The target is an HTH iclR-type domain-containing protein from the TACK group.

Target sequence: MLIFRFFDMSDEAKIVEILKQNPAGLGTMQIVKLSGLKRAQVSRILEELVSKGVVVKKTKGCRVTYVVKE

Starting antibody Fv, numbered sequentially along each chain: VH: EVQLVQSGGGLVKPGGSLRLSCAASGIYIYLYKMSWVRQAPGKGLEWVSVISSSGSTYYADSVKGRFTISRDNSKNTLYLQMNSLRAEDTAVYYCARDKSVSSGNVILAYWGQGTLVTVSS VL: DIQMTQSPSSLSASVGDRVTITCRASQSVSNNLNWYQQKPGKAPKLLIYAASTLQSGVPSRFSGSGSETEFTLTISSLHPDDFATYYCQQLSESGTVTFGQGTKVEIK

This is the structural model for those sequences.
Amino acid sequence: MLIFRFFDMSDEAKIVEILKQNPAGLGTMQIVKLSGLKRAQVSRILEELVSKGVVVKKTKGCRVTYVVKE
Amino acid sequence: EVQLVQSGGGLVKPGGSLRLSCAASGIYIYLYKMSWVRQAPGKGLEWVSVISSSGSTYYADSVKGRFTISRDNSKNTLYLQMNSLRAEDTAVYYCARDKSVSSGNVILAYWGQGTLVTVSS
Amino acid sequence: DIQMTQSPSSLSASVGDRVTITCRASQSVSNNLNWYQQKPGKAPKLLIYAASTLQSGVPSRFSGSGSETEFTLTISSLHPDDFATYYCQQLSESGTVTFGQGTKVEIK
């Protein structure tokens, strides 16, 4: 059985993959925990992904979650 | 909808150079693996190269050292620089975008229309 | 390098026939095996990925099975639109992508 070393992913792609695996949405700190990236970096990437229309930011009261735009 | 529009093909003499372009629309390519696949006339598909979302590049042995895959994320465009061309490089060249951002596979879900490169004296 | 061998290289079949195409890898590829359809003058079209998962918009008469080294694409009842060349494709440990040599399905 081969042990594959697959392709590197950018930090942006990692966050998109995490969100695709969690279609109900995730908050910033959940993404930080799952990605292993620093909070400031996750926040910056999420803002960029939202501005590009890749990710949708959803707000319900004080809870904020992110989902991949279908 | 995702569309991949190719350009840059043509006739070139052995030893020459050519750059292929693949302009994407409908989605940003910077998140995805992008591939080049070629097909010699009457022959099967042969993978040429892939570039990861982080910019790492991988090549088939037959083109290593002669071809360079690259992309310009600001123009949403993938390139293949082909140097030291040989007759056996004659083929239709396809660009393709991966289905997902995943690192663990290559699943070529979206394809350009193909560009003919002919290497002949 | 992992070698991919498709069988048969070509076949003749009639509309309504069940068609089976086999792809063998020289080493295990787990389920990292995809199937493509290509018609003359056209780009390939993804049919099946991850050995058995049907791509969106692909008719349910197409199915995939297998794992490790042996994989099968099945068309349960051949339609006129299915006369084409079919390729399997895998990803190697080194990041090298390999296609099988193709199987041409022709009208009988």

Nothing here is measured: all structures and binding effects are computational predictions.

Incorporating leucine in place of heavy Ser102 and tyrosine in place of light Ser92 is predicted to leave affinity about the same. In CDR-H3, the serine grazes the target's Met9 and Glu17, while the leucine rests against Glu17, a charged partner with little to offer it. The tyrosine newly reaches the target's Phe6, but only just. The starting design remains the incumbent, the best so far.

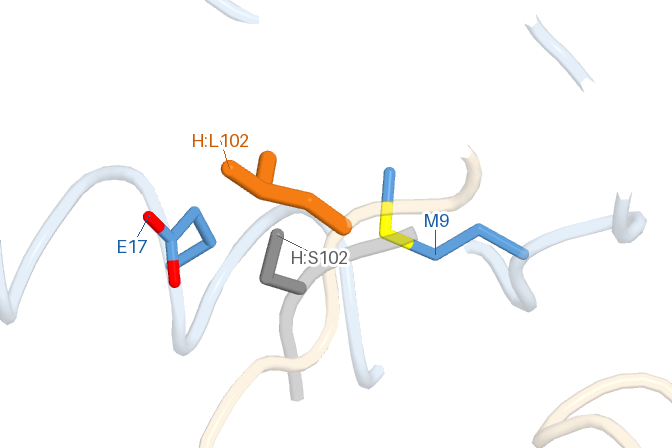
Leucine in place of heavy Ser102 near the target's Met9 and Glu17, with the old side chain gray, the new one orange and target residues blue. Dashes in these pictures mark polar contacts in a single prediction; some don't hold up in repeat predictions, and the text doesn't count them.

With asparagine in place of heavy Ser102 and glutamate in place of light Gly95, the binder is expected to underperform the incumbent. The asparagine keeps serine's faint contacts. Light position 95, in CDR-L3, goes from brushing the target's Phe7 to brushing Phe6. A charge beside those greasy rings may be costly, though the pairing leaves the cause open.

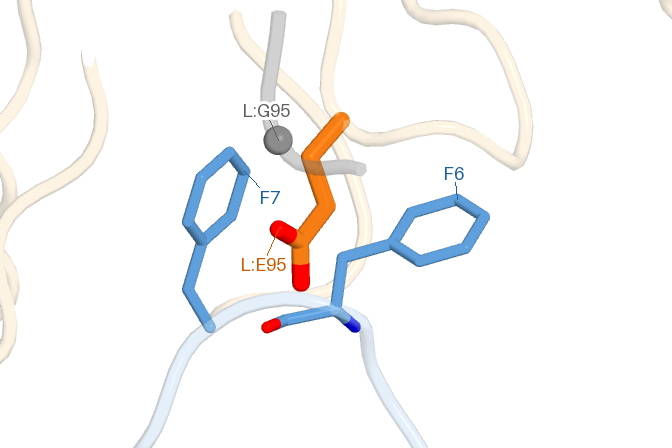
Glutamate in place of light Gly95, with the target's Phe6 and Phe7.

In this binder, threonine in place of heavy Gly104 and proline in place of light Glu93 make little difference to modelled binding. The threonine leans on the target's Phe4, where glycine only skimmed Phe6. The proline gives up glutamate's contact with Phe4 and merely grazes Phe6, so gain and loss may cancel.

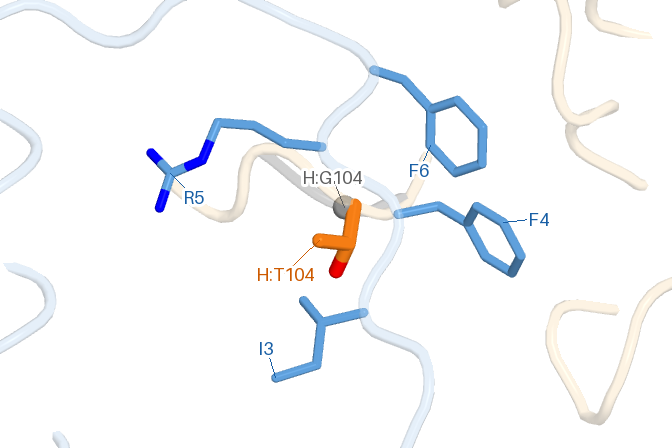
Threonine in place of heavy Gly104, with the target's Ile3, Phe4, Arg5 and Phe6.

For phenylalanine in place of heavy Tyr58 and aspartate in place of heavy Ser102, the predicted binding is essentially unchanged. Either ring at 58, in CDR-H2, lies against the target's Phe7, suggesting the hydroxyl is dispensable. The aspartate has no lasting target contact. Elsewhere, heavy Tyr32 gains a hydrogen bond to the target's Lys20, but heavy Arg97 brings a like charge close to that lysine.

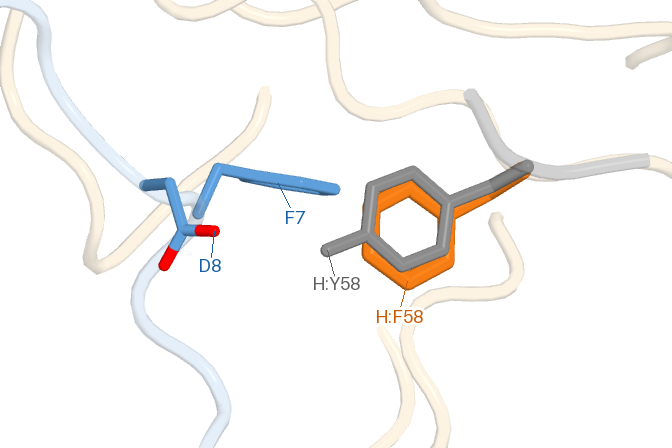
Phenylalanine in place of heavy Tyr58, with the target's Phe7 and Asp8.

As for asparagine in place of heavy Leu31 and phenylalanine in place of heavy Ser53, the binder ends up with far worse predicted binding. In the incumbent, Leu31 of CDR-H1 nestles among the target's Glu12, Val16, Leu49 and Val54, and Ser53 hydrogen-bonds to the backbone of target Ser10. The variant cannot be placed reliably, so its contacts are unknown. A polar amide in a mostly hydrophobic patch and a bulky ring replacing a hydroxyl are both plausible culprits.

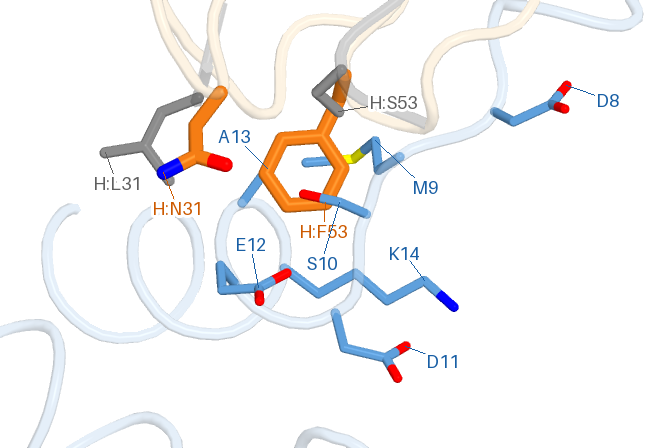
Asparagine in place of heavy Leu31 and phenylalanine in place of heavy Ser53, laid onto the incumbent's pose beside target residues Asp8 through Lys14.

Against the target, the variant with valine in place of heavy Ser54 and aspartate in place of light Glu93 is predicted to perform far worse than the incumbent. Ser54 sits against the target's Asp8 and Met9, and Glu93 against Phe4, but the variant yields no trustworthy pose. Since proline was tolerated at light 93, suspicion leans toward the branched valine crowding the target's loop.

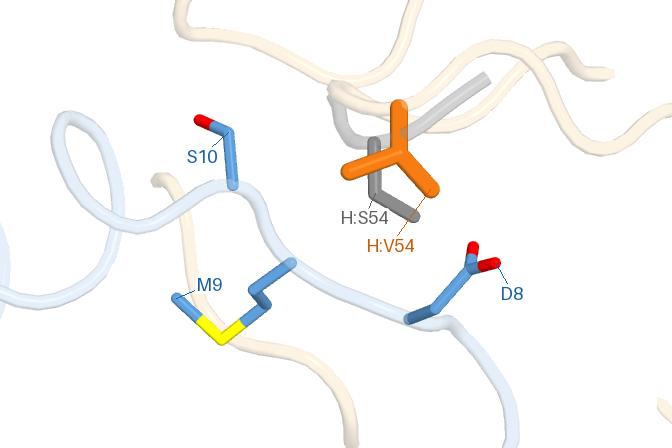
Valine in place of heavy Ser54, with the target's Asp8, Met9 and Ser10.

Incorporating arginine in place of heavy Tyr28 and threonine in place of heavy Ser102 is expected to reduce affinity sharply. The tyrosine lies along the target's Lys52, whereas the arginine settles against Val54, perhaps repelled by the lysine's charge. Heavy Leu31 also loses target Leu49. New hydrogen bonds from heavy Thr102, Tyr30 and Tyr32 to the target's Glu17, Glu12 and Lys20, respectively, do not rescue the variant.

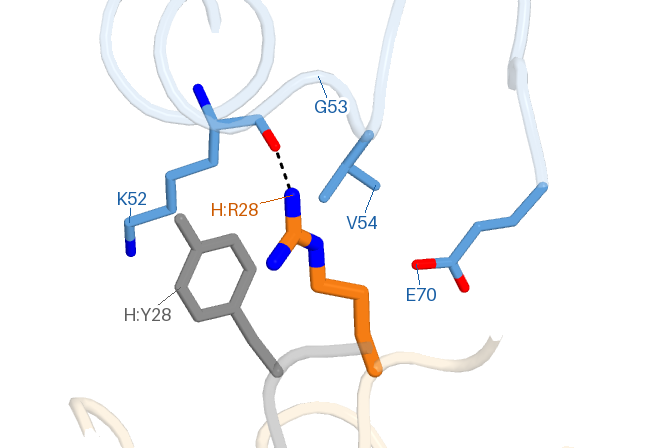
Arginine in place of heavy Tyr28, with the target's Lys52, Gly53, Val54 and Glu70.

With leucine in place of heavy Tyr28 and serine in place of heavy Asn105, the binder should track the incumbent closely in predicted affinity. The leucine makes only glancing contact with the target's Lys52 and Val54, and position 105 skims target Phe7 either way. Losing the ring at 28 seems tolerable, which hints that arginine's charge mattered in the previous variant.

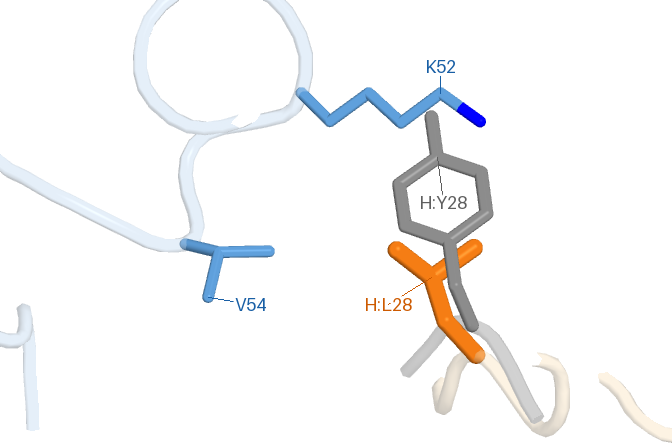
Leucine in place of heavy Tyr28, with the target's Lys52 and Val54.

In this binder, aspartate in place of heavy Gly104 and proline in place of light Ser28 hardly alter computed binding. The aspartate brushes the target's Phe4 as well as the Phe6 that glycine skimmed, and light position 28 has no steady hold on the target before or after. Heavy 104 apparently has room for a side chain, even a charged one.

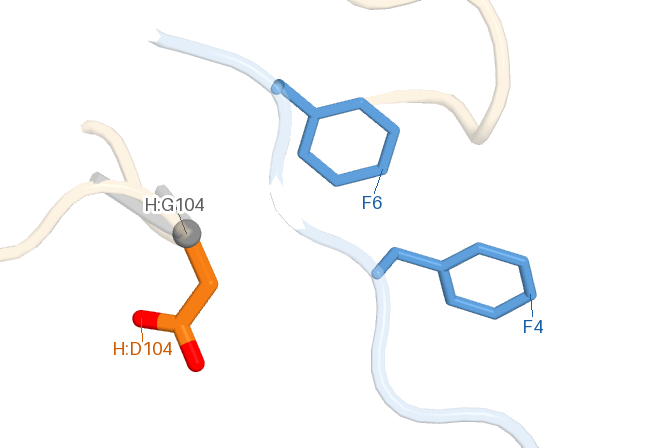
Aspartate in place of heavy Gly104, with the target's Phe4 and Phe6.

For threonine in place of heavy Leu31 and phenylalanine in place of heavy Tyr32, the prediction is much weaker binding. No dependable pose emerges. Tyr32 only grazes the target's Lys20 in the incumbent, so the likelier cause is trading the well-seated leucine for something shorter and more polar. That echoes the asparagine variant, although neither tests position 31 alone.

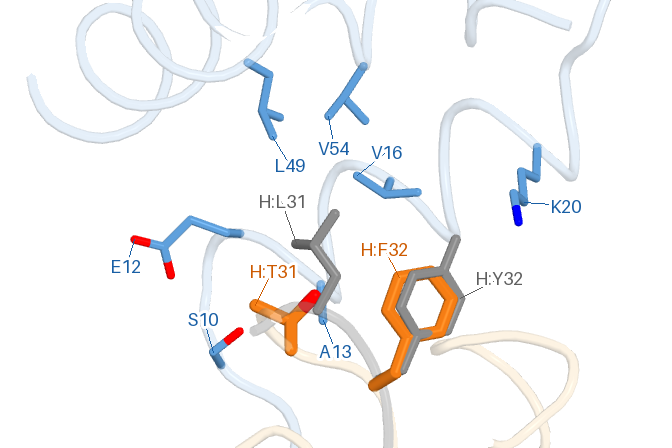
Threonine in place of heavy Leu31 and phenylalanine in place of heavy Tyr32, laid onto the incumbent's pose near the target's Glu12, Val16, Lys20, Leu49 and Val54.

As for lysine in place of heavy Tyr28 and glutamate in place of heavy Ser103, modelled binding ends up far worse. The incumbent's Ser103 fits against the target's Phe7 and Met9 and forms a backbone-to-backbone hydrogen bond with Phe7. The variant's position is too uncertain to read, but either charge could be at fault: glutamate beside those hydrophobic side chains, or lysine beside the target's Lys52.

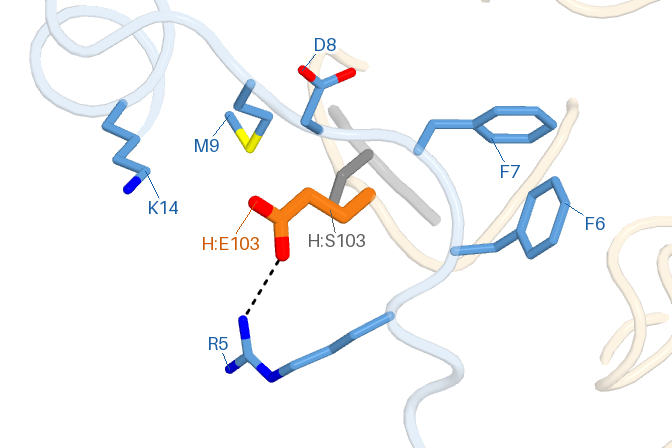
Glutamate in place of heavy Ser103, with target residues Arg5 through Met9 and Lys14.

Against the target, the variant with alanine in place of heavy Ser54 and alanine in place of light Gly95 is predicted to perform better than the incumbent. Ala54 keeps serine's contacts with the target's Asp8 and Met9, and nearby heavy Ser52 gains a hydrogen bond to Asp8. Light Ala95 touches target Phe6 lightly, as well as Phe7. Small nonpolar groups seem to suit both spots, and both swaps pass into the new incumbent.

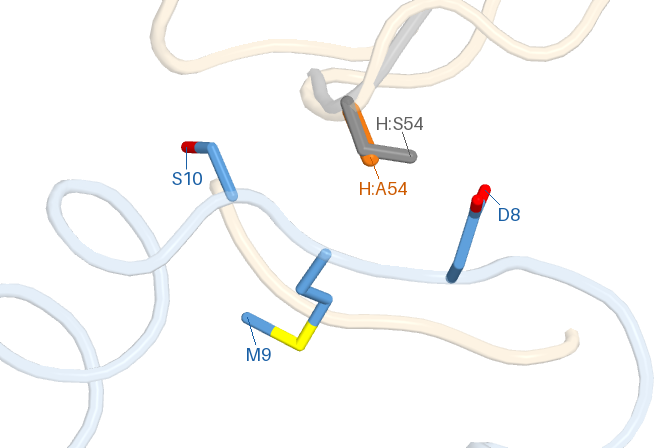
Alanine in place of heavy Ser54, with the target's Asp8, Met9 and Ser10.

Incorporating alanine in place of heavy Ser53 and histidine in place of heavy Ser103 is predicted to cut affinity steeply. The alanine forfeits the hydrogen bond to the backbone of target Ser10, leaving only faint contacts nearby. The histidine presses against the target's Phe6, Phe7 and Met9, where this incumbent's serine just skims Phe4 and Phe7. The missing hydroxyl may outweigh that extra contact.

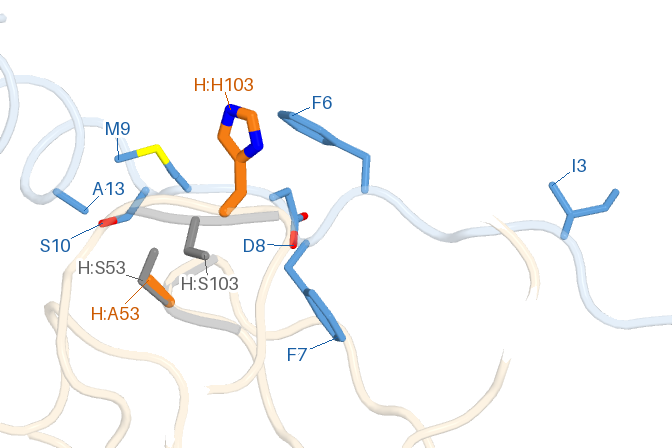
Histidine in place of heavy Ser103 and alanine in place of heavy Ser53, with the target's Phe6, Phe7, Met9 and Ser10.

With tryptophan in place of heavy Tyr28 and isoleucine in place of heavy Gly104, the binder is expected to outbind the incumbent. The tyrosine lay against the target's Lys52 and Val54; the tryptophan stays on Lys52 and hydrogen-bonds to its backbone, a job suited to the indole NH. The isoleucine meets the target's Ile3 and Arg5, where glycine only grazed Phe4. Either swap could supply the gain, and both are carried forward.

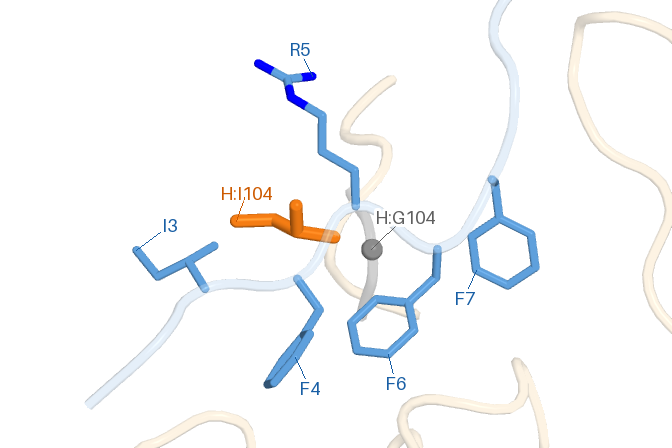
Isoleucine in place of heavy Gly104, with target residues Ile3 through Phe7.

In this binder, phenylalanine in place of heavy Tyr30 and leucine in place of light Asn32 boost predicted binding. The phenylalanine gives up tyrosine's hydrogen bond to target Glu48, keeps Glu12 and Lys52, and reaches hydrophobic Leu49. Heavy Leu31 trades that residue for target Ala13, and heavy Ser103 settles against Phe7. In CDR-L1, the leucine finds the target's Phe4, which asparagine never held steadily. Better nonpolar contact plausibly explains the result, and both swaps join the incumbent.

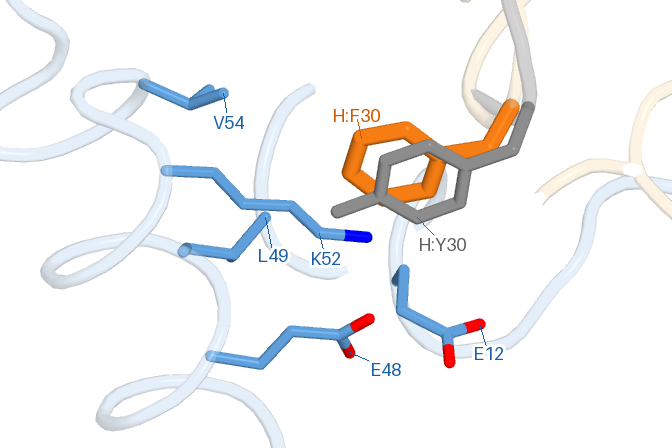
Phenylalanine in place of heavy Tyr30, with the target's Glu12, Glu48, Leu49, Lys52 and Val54.

For proline in place of heavy Lys33 and histidine in place of heavy Ser103, computed binding is about level with the incumbent. The proline loosens lysine's contact with target Phe7, while the histidine keeps Phe7 and Met9 and adds a backbone hydrogen bond with Phe6. Heavy Ser53 gains a hydrogen bond to target Ser10, but heavy Ser52, light Glu93 and light Ala95 lose contacts. Histidine can evidently fit at 103, which points toward Ala53 as the earlier problem.

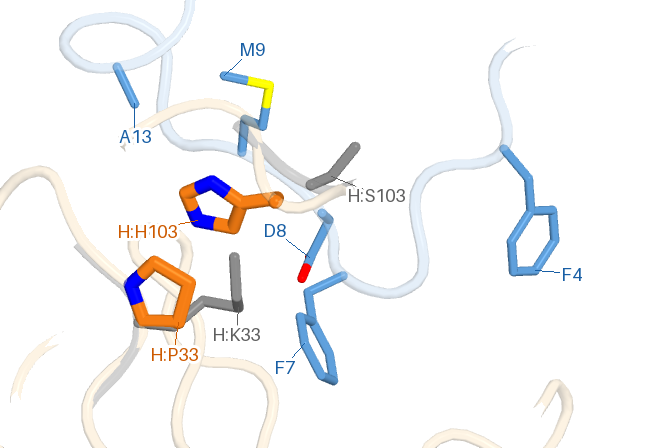
Histidine in place of heavy Ser103 and proline in place of heavy Lys33, with the target's Phe4, Phe7, Asp8, Met9 and Ala13.

As for histidine in place of heavy Trp28 and serine in place of heavy Ala54, the binder ends up binding worse in the prediction. The histidine keeps the hydrogen bond to the backbone of target Lys52 but loses tryptophan's broader contact. The restored serine bonds to the backbone of target Asp8, while heavy Ser52 loses the Asp8 hydrogen bond it gained when alanine arrived. Both losses may contribute, despite heavy Phe30 newly reaching target Val54.

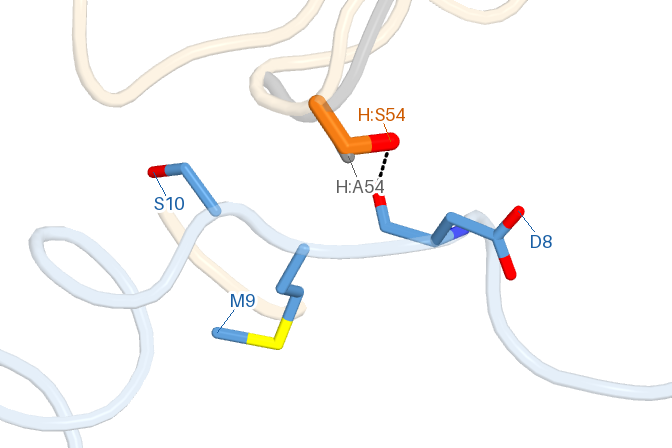
Serine in place of heavy Ala54, with the target's Asp8, Met9 and Ser10.

Against the target, the variant with arginine in place of heavy Tyr58 and tyrosine in place of light Glu93 is predicted to perform on par with the incumbent. Firm contacts, heavy 58 with target Phe7 and light 93 with target Phe6, both become glancing ones. The contacts do not explain why this costs so little, and neither swap is kept.

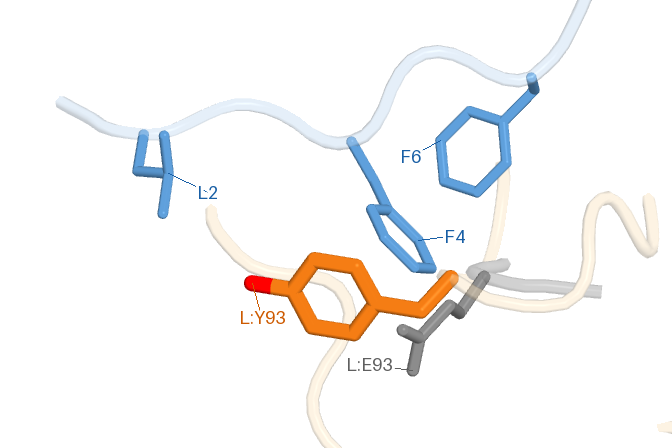
Tyrosine in place of light Glu93, with the target's Leu2, Phe4 and Phe6.

The best design overall carries heavy Trp28, Phe30, Ala54 and Ile104 with light Leu32 and Ala95. It is predicted to bind far better than the start, with a confidently modelled interface.

Final sequence: VH: EVQLVQSGGGLVKPGGSLRLSCAASGIWIFLYKMSWVRQAPGKGLEWVSVISSAGSTYYADSVKGRFTISRDNSKNTLYLQMNSLRAEDTAVYYCARDKSVSSINVILAYWGQGTLVTVSS VL: DIQMTQSPSSLSASVGDRVTITCRASQSVSNLLNWYQQKPGKAPKLLIYAASTLQSGVPSRFSGSGSETEFTLTISSLHPDDFATYYCQQLSESATVTFGQGTKVEIK

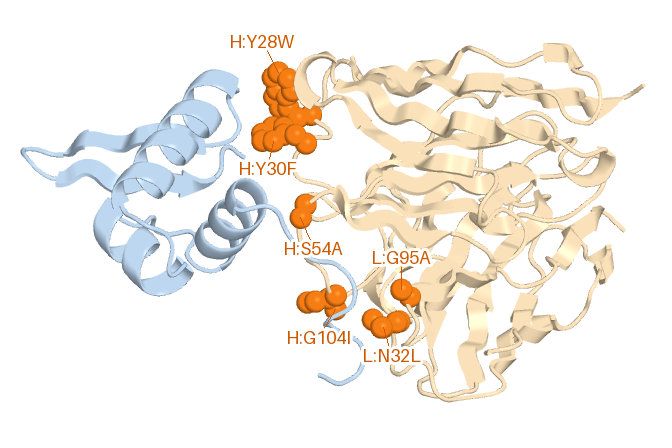
The whole final complex, with the target pale blue, the binder pale orange and side chains that differ from the start as orange spheres.

The predictions favor a binder that covers both the target's helical patch and its phenylalanine-rich N-terminal loop, bearing in mind that every swap was tested with a partner. On the helical side, they favor tryptophan at heavy 28 against target Lys52, phenylalanine at heavy 30 reaching Leu49, and leucine at heavy 31 against Ala13, Val16 and Val54. Heavy Val101 covers the target's Met9, Val16 and Glu17.

Along the loop, the target's Phe7 is surrounded by heavy Lys33, Val50, Tyr58, Ser103 and Val106 and light Leu91 and Ala95. Aliphatic side chains at heavy 104 and light 32 suit target Phe4, where both sit in the final model. Polar recognition comes from heavy serines 52, 53 and 56, hydrogen-bonding to the target's Asp8 and Ser10, with a small alanine at heavy 54.

The predictions argue against positive charge at heavy 28, polar replacements at heavy 31, losing the serine at heavy 53 and a branched side chain at heavy 54. Glutamate at heavy 103 or light 95 is also suspect. Heavy 58 and 102 and light 93 accept some quite different side chains, but with no predicted gain.